Mutations in a minibinder against the copper chaperone PCu(A)C

The target is the bacterial copper chaperone PCu(A)C.

Target sequence: MKLNDRITVLFAGLYFSFACNAIAAGESAFQIENPWVREAPPMASMLAGYLMIKNTTDSVAMLIGVSSPEFRKVEMHRTELVNGLARMARKESIEVPANGVLEFEPGSYHLMLMMPTTPLSTGDTVSFRFDFEGGRSLDVTAPVKRAESSN

Starting binder sequence: QKLFNSDSDIEAQAFLLKLFAGNADDKADEEEKKRKKKGLPFTDEDFIKIMLETLKKEYPKFEKKIEKYGNKYDFLTKKEKKALKRLLKAVKQ

The predicted pose of the binder on its target:
């Protein structure tokens, strides 16, 4: 009984560690960090969204779509300068480097959030679904915030 | 011709352009695709021209809204307010 109890505890402990590691690794393959939506004036038909995507896998991931029930249309855009004027190019897909990050930040990649279905103000939340090639999806919520304080 | 001075204005410009000239980028992108299919060039000068023409066309609809909301609501940063003044000056030229 004591030897069986020691073997059982060791096997159960080993099984528990293995199962926990496998679950944690699977759930952390892609991570959305610091998602937020910039509040816009009431007459605006579009808002901007920002976040970071972390790819913990050894393979390049392809972000192929983003959607939200709070908007009729969501697009991925990259901002570039053309002789001092901003140009926003739509991206149908974006690579997330193996063991790397894709950052959506002001002046770079951003979510273009079009035709909100309800009014959105600071403190509200927006639901997003991020779709990756190969059938994986992530669901997150993001707060609506103002950009920097007006000083 | 350079409309804005620095990369730090890029976020402010992008926000203001979407706010005031909603589909301006889409019009430029559509014209570029159209010219590419025909084997015609599309230069930076073409892009700037289309953007300025679109801004001039769309601006009268939003002039009173810019005056009313741009100063009254705290949605614009100091950088964005400065970029708005530059955009308005460029559109009026």
């Amino acid at each position: 009984m004591k030897l069986n109890d020691r073997i059982t505890v060791l096997f159960a402990g080993l099984y528990f560690s293995f199962a926990c590691n496998a679950i944690a690794a699977g759930e952390s393959a892609f991570q959305i960090e610091n998602p937020w939506v910039r509040e816009a004036p009431p007459m605006a038909s579009m808002l901007a969204g920002y976040l970071m995507i972390k790819n913990t896998t050894d393979s390049v991931a392809m972000l192929i779509g983003v959607s939200s029930p709070e908007f009729r249309k969501v697009e991925m855009h990259r901002t570039e300068l053309v002789n001092g004027l901003a140009r926003m190019a739509r991206k149908e897909s974006i690579e997330v480097p193996a063991n790397g990050v894709l950052e959506f930040e002001p002046g770079s990649y951003h979510l273009m959030l079009m035709m909100p279905t309800t009014p959105l103000s600071t403190g509200d939340t927006v639901s997003f679904r991020f779709d990756f090639e190969g059938g994986r999806s992530l669901d997150v919520t993001a707060p609506v915030k103002r950009a920097e304080s007006s000083n | 011709q350079k409309l804005f001075n620095s990369d730090s204005d890029i976020e402010a410009q992008a926000f203001l352009l979407k706010l005031f000239a909603g589909n301006a980028d889409d019009k430029a992108d559509e014209e570029e695709k159209k010219r590419k299919k025909k084997g015609l060039p599309f230069t930076d000068e073409d892009f700037i021209k289309i953007m300025l023409e679109t801004l001039k066309k769309e601006y009268p609809k939003f002039e009173k809204k810019i005056e009313k909301y741009g100063n009254k609501y705290d949605f614009l940063t100091k950088k964005e307010k400065k970029a708005l003044k530059r955009l308005l000056k460029a559109v009026k030229q």

All complexes described here are computer models, and every binding outcome is a prediction drawn from them, not a measurement.

The first step, p.Asp29Asn/p.Asp74Thr/p.Leu76Ile in the binder, is predicted to be neutral. Asp29, in the second helix, forms a salt bridge with target Arg87; asparagine gives up the charge but still hydrogen-bonds to it. The binder's loop residues 74 and 76 only graze target Arg146 and Arg38, respectively, before and after, and both lose a marginal contact with target Ser150. These modest substitutions seem to preserve what matters, and the starting design remains the incumbent, the design against which the next step is judged.

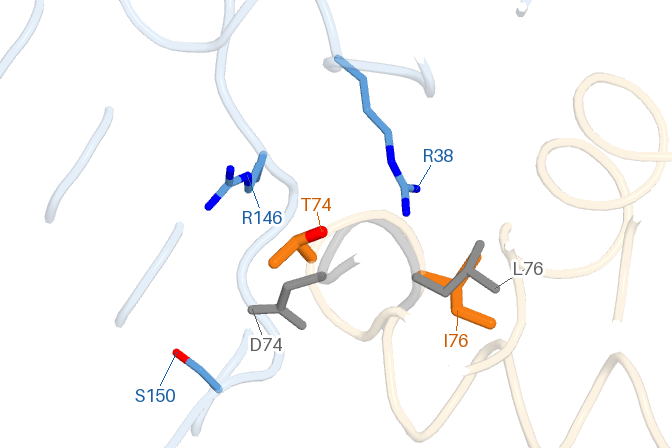
Binder mutations p.Asp74Thr/p.Leu76Ile near target Arg38, Arg146 and Ser150, with old side chains in gray, new ones in orange and target residues in blue. Here and below, any dashes link polar atoms that lie close in one sampled model; the discussion ignores those that don't recur across predictions.

The pair p.Leu3Tyr/p.Asp74Ala is predicted to be deleterious. Binder Leu3, in the N-terminal loop, rests against target Leu85, while Asp74 lies at the edge of the interface. Tyrosine may fit the leucine's place poorly, or alanine may lack a useful polar group, but the variant has no reliable modeled pose to distinguish these possibilities.

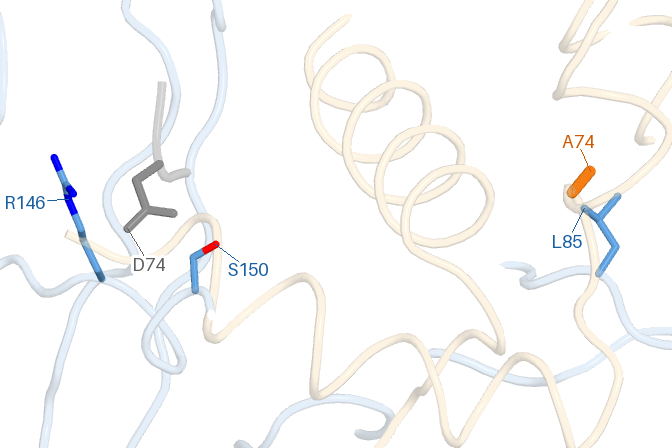
Binder mutation p.Asp74Ala, overlaid on the earlier pose, with target Leu85, Arg146 and Ser150.

On its own, p.Leu19Arg is predicted to be strongly deleterious. Binder Leu19, in the first helix, only brushes target Ala44, and the arginine variant cannot be placed with confidence. So slight a contact does not explain the loss; the leucine may instead support the binder's own fold.

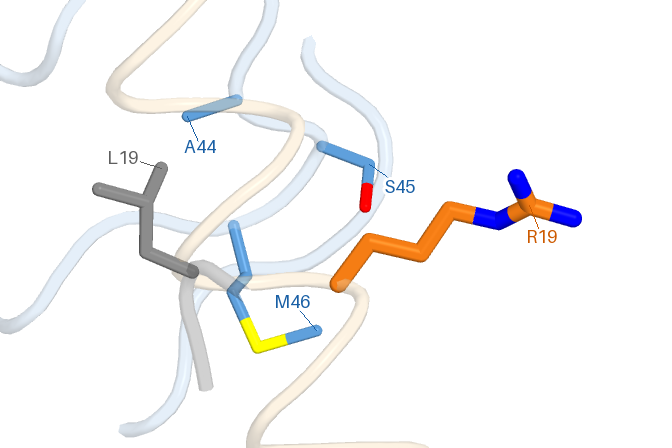
Binder mutation p.Leu19Arg, overlaid on the earlier pose, beside target Ala44, Ser45 and Met46.

A strongly deleterious effect is also predicted for p.Ile10Val/p.Leu19Phe. Binder Ile10 lies against target Thr79 and Leu81, which the shorter valine might reach less well, and phenylalanine puts a bulky ring at position 19. No dependable pose emerges. Both replacements of Leu19 accompany large losses, suggesting a need for leucine's shape, although here valine may share the responsibility.

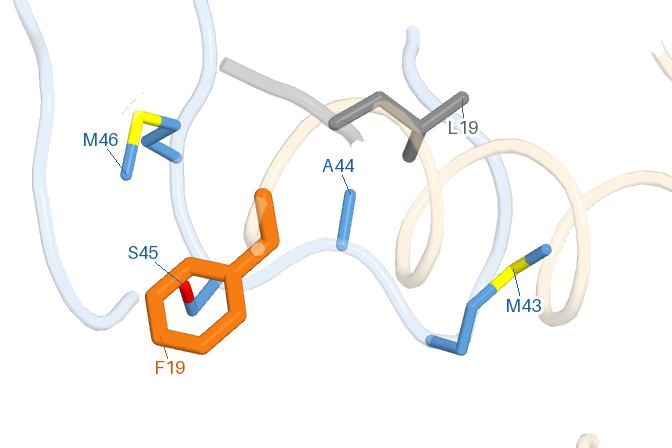
Binder mutation p.Leu19Phe, overlaid on the earlier pose, beside target Met43, Ala44, Ser45 and Met46.

The combination p.Asp44Met/p.Lys79Met is predicted to be strongly deleterious. Binder Asp44, in the third helix, touches target Val82, whereas binder Lys79, in the fourth, has no persistent partner on the target. Methionine might seem a natural neighbor for valine, yet the binding arrangement becomes uncertain. Removing these charges could disturb the binder itself, and the effect cannot be assigned to either mutation.

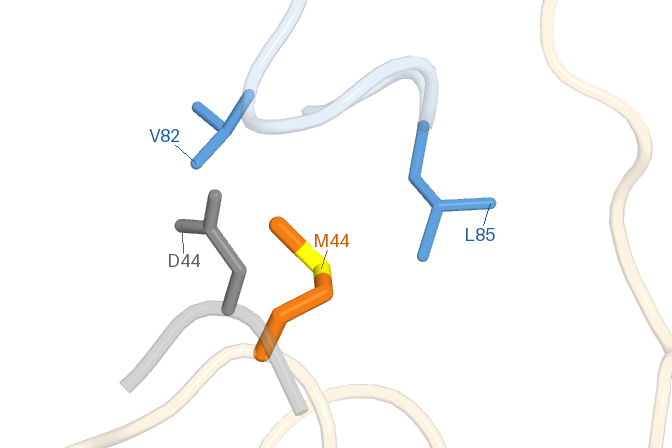
Binder mutation p.Asp44Met with target Val82 and Leu85.

For p.Leu3His/p.Ile10Tyr/p.Glu11Tyr, the prediction is deleterious. In the incumbent, Leu3 meets target Leu85, Ile10 meets target Thr79 and Leu81, and Glu11 meets target Pro106. Each is replaced by a ring bearing polar atoms, and the model finds no convincing placement. Crowding along the first helix is one possible cause, and loss of the leucine contact is another.

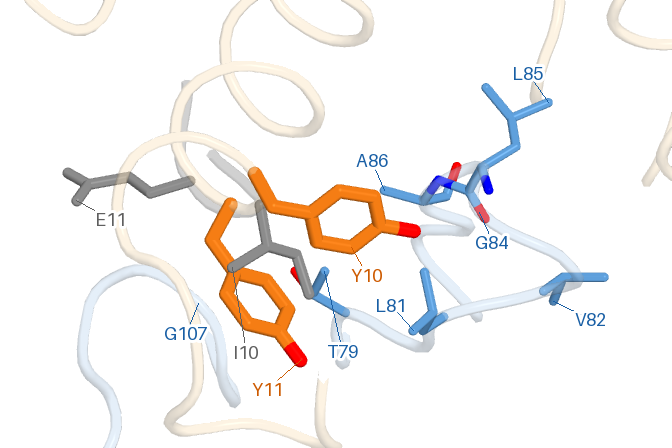
Binder mutations p.Ile10Tyr/p.Glu11Tyr near target Thr79, Leu81, Leu85 and Gly107.

Together, p.Asp25Pro/p.Phe47Met/p.Phe75Leu are predicted to be strongly deleterious. Binder Asp25 hydrogen-bonds to the backbone of target Met88, and Phe47 lies across target Val82, Leu85 and Arg87. Binder Phe75 rests on target Pro41 while its backbone bonds to target Arg38. Proline cannot supply aspartate's side-chain bond and can distort a helix, and the other replacements remove broad aromatic faces. Any of these could explain the absence of a well-defined complex.

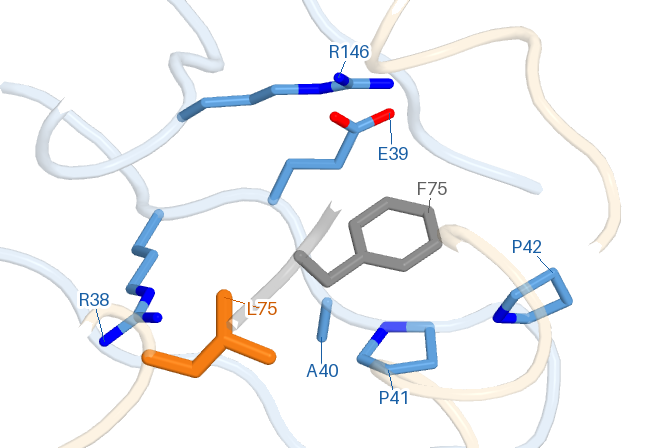
Binder mutation p.Phe75Leu, overlaid on the earlier pose, near target Arg38, Pro41 and Arg146.

The single mutation p.Asp29Ile is predicted to be deleterious. It removes the carboxylate that pairs with target Arg87, and the resulting pose is unreliable. Asparagine at this position retained a hydrogen bond in a neutral step, whereas isoleucine's side chain can form none. The inference is that a polar partner for the arginine matters more than a full charge.

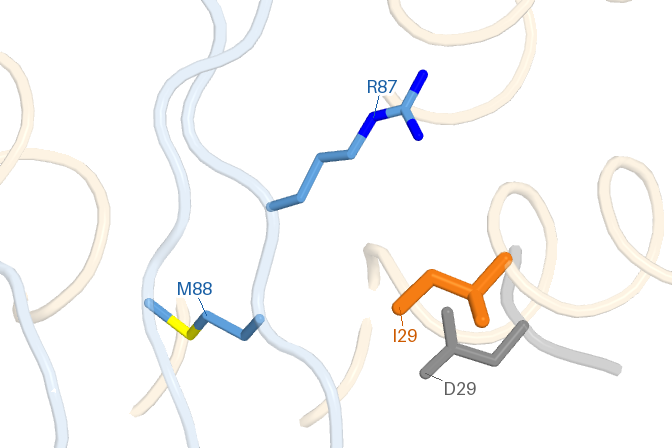
Binder mutation p.Asp29Ile with target Arg87 and Met88.

With p.Leu76Ser, the predicted effect is strongly deleterious. Binder Leu76 makes only glancing contact with target Arg38 and Ser150, too little to explain why the serine variant lacks a trustworthy pose. Since isoleucine was tolerated in the first step, hydrophobic bulk here probably helps to hold the binder's loop in shape.

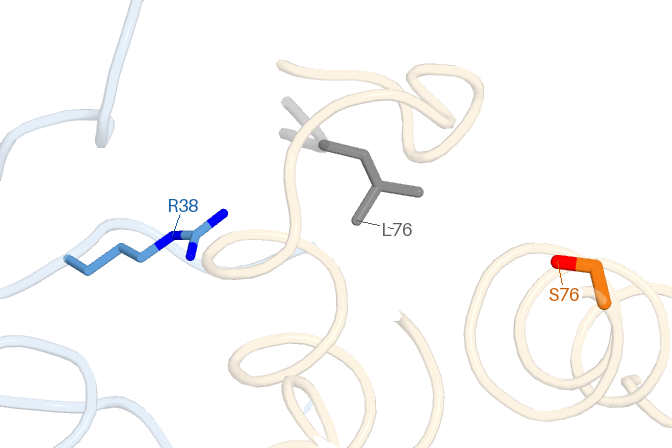
Binder mutation p.Leu76Ser, overlaid on the earlier pose, with target Arg38.

The mutation p.Lys18Met is predicted to be strongly beneficial. Binder Lys18, in the first helix, lies against target Met88 and Met112. Methionine keeps the Met88 contact and settles against target Met46, Leu47 and Ala48. This patch is nonpolar, so a flexible, uncharged chain probably fills it without the cost of burying lysine's amino group. Elsewhere, binder Ile66 gains contact with target Met43, and Tyr69 with target Pro42. The variant becomes the incumbent.

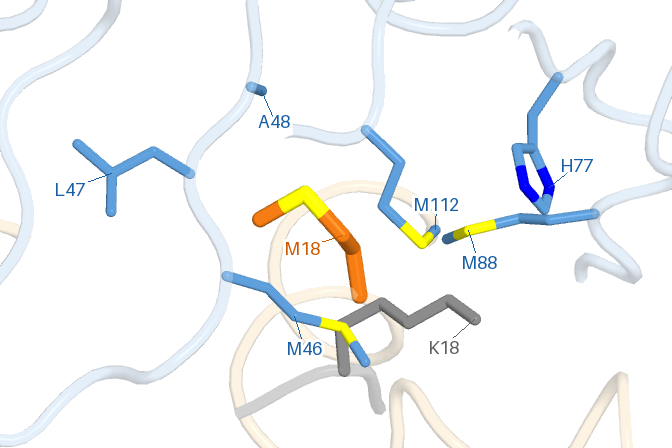
Binder mutation p.Lys18Met among target Met46, Leu47, Ala48, Met88 and Met112.

The next step, p.Glu11Trp/p.Ala14Met, is predicted to be deleterious. The binder's tryptophan leaves target Pro106 for Arg38 and Ala48, while methionine reaches target Met88 and His110 from a position where alanine made only faint contacts. Meanwhile, binder Phe15 shifts from target Arg38 to Pro41, Gln13 loses its hydrogen bond to the backbone of target Gly84, and Leu17 parts from target Leu85. The added bulk appears to displace existing interactions along the helix, and neither mutation is kept.

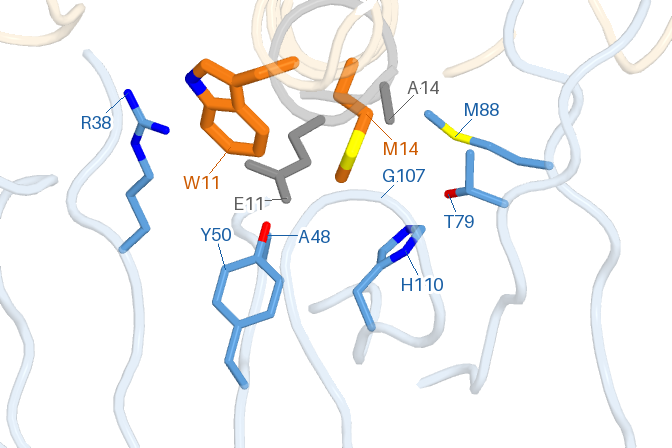
Binder mutations p.Glu11Trp/p.Ala14Met with target Arg38, Ala48, Met88 and His110.

The pair p.Glu11Asp/p.Ile66Met is predicted to be beneficial. Both binder positions keep their partners: residue 11 touches target Pro106, and residue 66, in the third helix, touches target Met43. A hydrogen bond also appears between binder Asp44 and target Asn83. The shorter acid or the more pliable methionine may improve the fit, but the contacts do not reveal which. Both pass into the new incumbent.

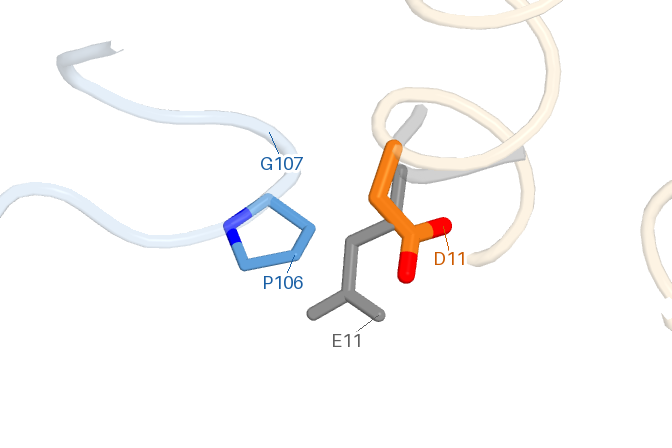
Binder mutation p.Glu11Asp beside target Pro106 and Gly107.

In combination, p.Met18Leu/p.Asp44Ile are predicted to be strongly deleterious. The binder's leucine still meets target Met46, Leu47 and Ala48, but misses Met88 and Met112, both of which Met18 reaches in the incumbent. Isoleucine stays against target Val82 and Asn83 but cannot make the hydrogen bond to Asn83. Binder Leu17 and Ile48 also lose target Leu85, and Phe62 loses target Met43. Shorter reach at 18 and lost polarity at 44 are both plausible causes, and the latter would agree with the earlier step involving p.Asp44Met.

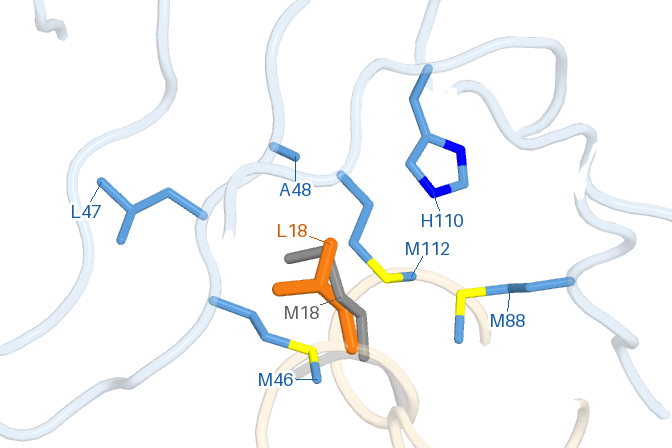
Binder mutation p.Met18Leu among target Met46, Leu47, Ala48, Met88 and Met112.

The set p.Phe4Tyr/p.Phe15Asp/p.Asp25Leu is likewise predicted to be strongly deleterious. Binder Phe4 covers target Gly84 and Leu85, Phe15 lies against target Arg38, and Asp25 bonds to the backbone of target Met88. The mutations add a hydroxyl to the first ring, replace the second with a charge, and remove the bonding carboxylate. With no credible pose for the variant, their effects cannot be separated.

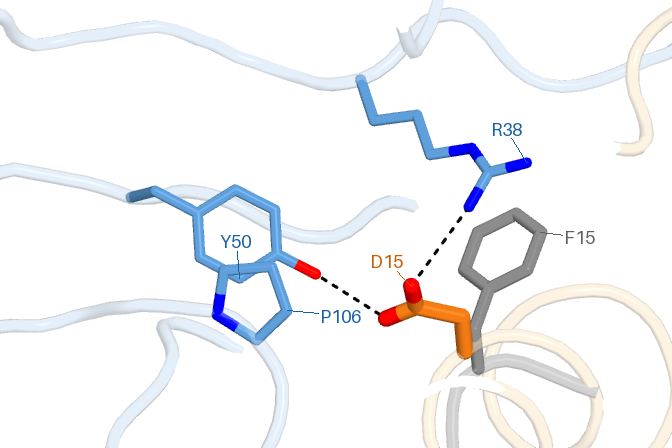
Binder mutation p.Phe15Asp near target Arg38, Tyr50 and Pro106.

For p.Asp7Glu/p.Ile10Lys/p.Ala14Met, all in the first helix, the prediction is beneficial. Binder Glu7 rests on target Leu81, which aspartate scarcely reached. Lys10 preserves isoleucine's contacts with target Thr79 and Leu81 and adds hydrogen bonds to the backbones of target Thr79 and Gly107, a role suited to a hydrocarbon chain with an amino tip. Met14 extends beyond target Thr79 to Met88 and His110. The step succeeds even though binder Leu17 loses target Leu85 and Asp44 loses its bond to target Asn83, so neither interaction seems essential. No mutation can be credited alone, but the reappearance of Met14 suggests that tryptophan was the difficulty in p.Glu11Trp/p.Ala14Met. All three are carried forward in the new incumbent.

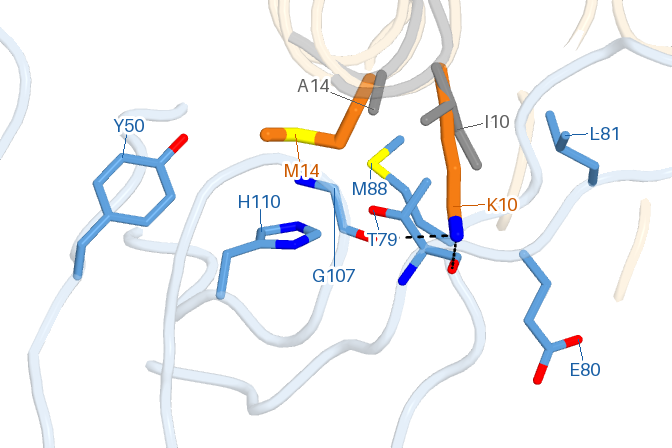
Binder mutations p.Ile10Lys/p.Ala14Met with target Thr79, Leu81, Met88, Gly107 and His110.

A deleterious effect is predicted for p.Asp11Thr/p.Phe47Tyr. Binder Thr11 still touches target Pro106. Tyr47 keeps the ring's contacts with target Val82, Leu85, Ala86 and Arg87 and even adds a hydrogen bond to the Ala86 backbone. The contacts therefore do not account for the loss. Stripping water from the hydroxyl may cost more than its bond returns, or position 11 may prefer an acid.

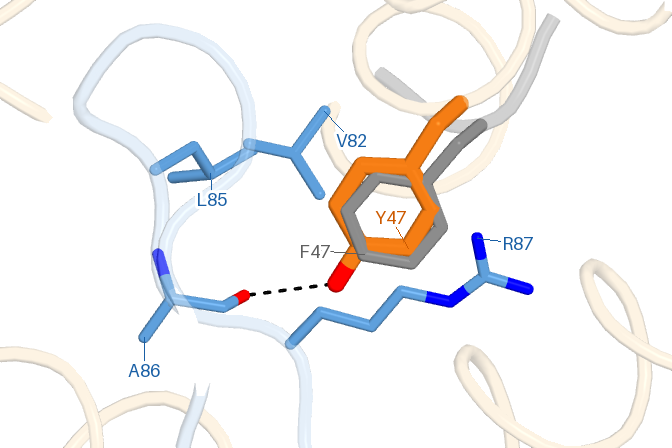
Binder mutation p.Phe47Tyr against target Val82, Leu85, Ala86 and Arg87.

The pair p.Asn5Phe/p.Ile50Thr is predicted to be deleterious. Neither binder position, one in the N-terminal loop and one in the third helix, has a lasting contact with the target before or after. The neighboring Phe4, however, comes away from target Gly84 and Leu85. The effect is probably indirect, through a rearranged loop or looser packing within the binder.

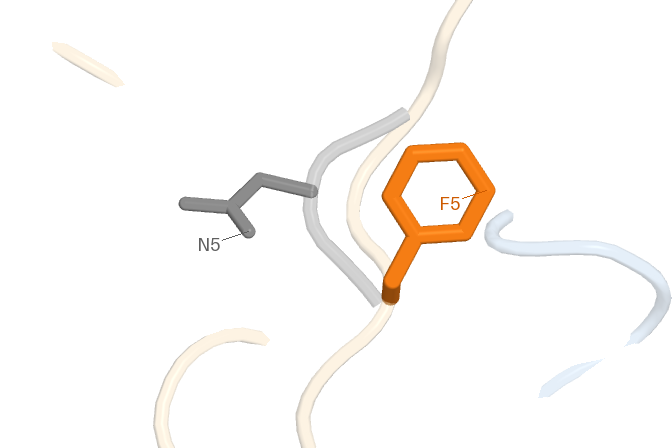
Binder mutation p.Asn5Phe, with the earlier binder overlaid on the new pose and no target residue near enough to be drawn.

The combination p.Phe4Ser/p.Phe15Asp is predicted to be strongly deleterious. Serine abandons the contacts that binder Phe4 makes with target Gly84 and Leu85. Asp15 stays against target Arg38, forms a salt bridge with it and hydrogen-bonds to target Tyr50, while binder Met18 trades target Leu47 for His110. The new polar bonds apparently fail to compensate for the loss of the aromatic rings, though the share of each ring is unknown. The incumbent stands.

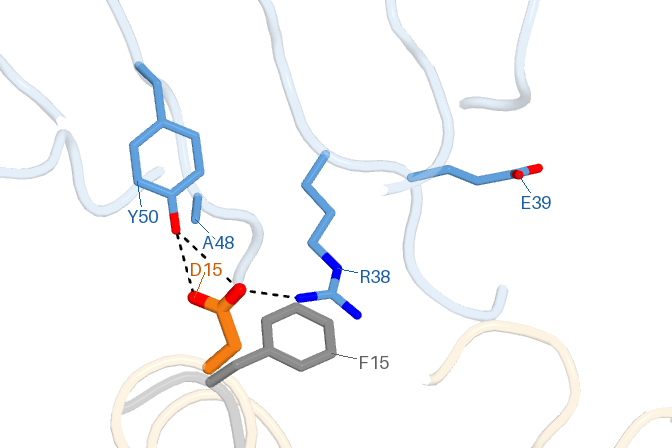
Binder mutation p.Phe15Asp with target Arg38, Glu39, Ala48 and Tyr50.

The best design overall carries p.Asp7Glu/p.Ile10Lys/p.Glu11Asp/p.Ala14Met/p.Lys18Met/p.Ile66Met. Its interface is modeled with confidence, and it is predicted to bind much better than the starting design.

Final binder sequence: QKLFNSESDKDAQMFLLMLFAGNADDKADEEEKKRKKKGLPFTDEDFIKIMLETLKKEYPKFEKKMEKYGNKYDFLTKKEKKALKRLLKAVKQ

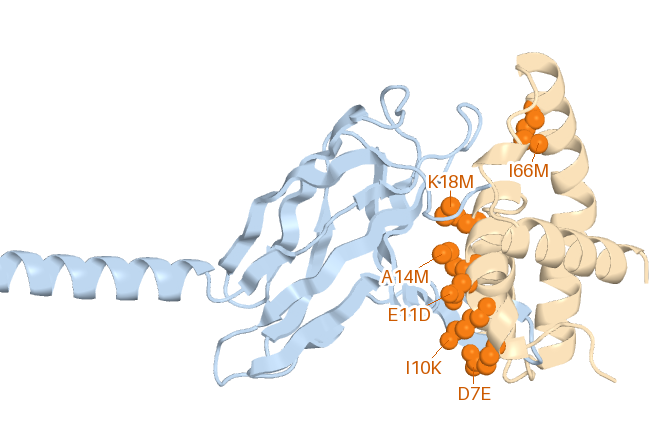
The whole final complex, with the target in pale blue, the binder in pale orange and the side chains that differ from the start as orange spheres.

Against this target, the predictions most clearly favor a long, flexible, nonpolar side chain at binder position 18, where methionine spans target Met46, Leu47, Ala48, Met88 and Met112. With less certainty about individual contributions, they favor Glu7, Lys10 and Met14 along the target surface formed by Thr79, Leu81, Gly107 and His110, with Asp11 beside target Pro106. Binder Phe4, Phe47, Ile48 and Met51 provide hydrophobic cover for target Leu85, and Phe62, Met66 and Tyr69 do the same for target Met43.

The favored polar contacts are those of binder Gln13 and Asp25 with the target backbone at Gly84, Ala86 and Met88, and those with the target's arginines. Target Arg87 pairs with binder Asp29 and Glu32, and target Arg146 with binder Asp74. Target Arg38 takes a salt bridge from binder Glu80, a backbone hydrogen bond from Phe75 and packing from Phe15.

The predictions argue against a nonpolar residue at binder position 29, arginine in place of Leu19 and serine in place of Leu76, even though these leucines hardly meet the target. Evidence from combined mutations also discourages large rings at 10 and 11, nonpolar replacements at 25 and 44, and replacing the phenylalanines at 4, 15, 47 and 75, even where the replacement gains a hydrogen bond or salt bridge.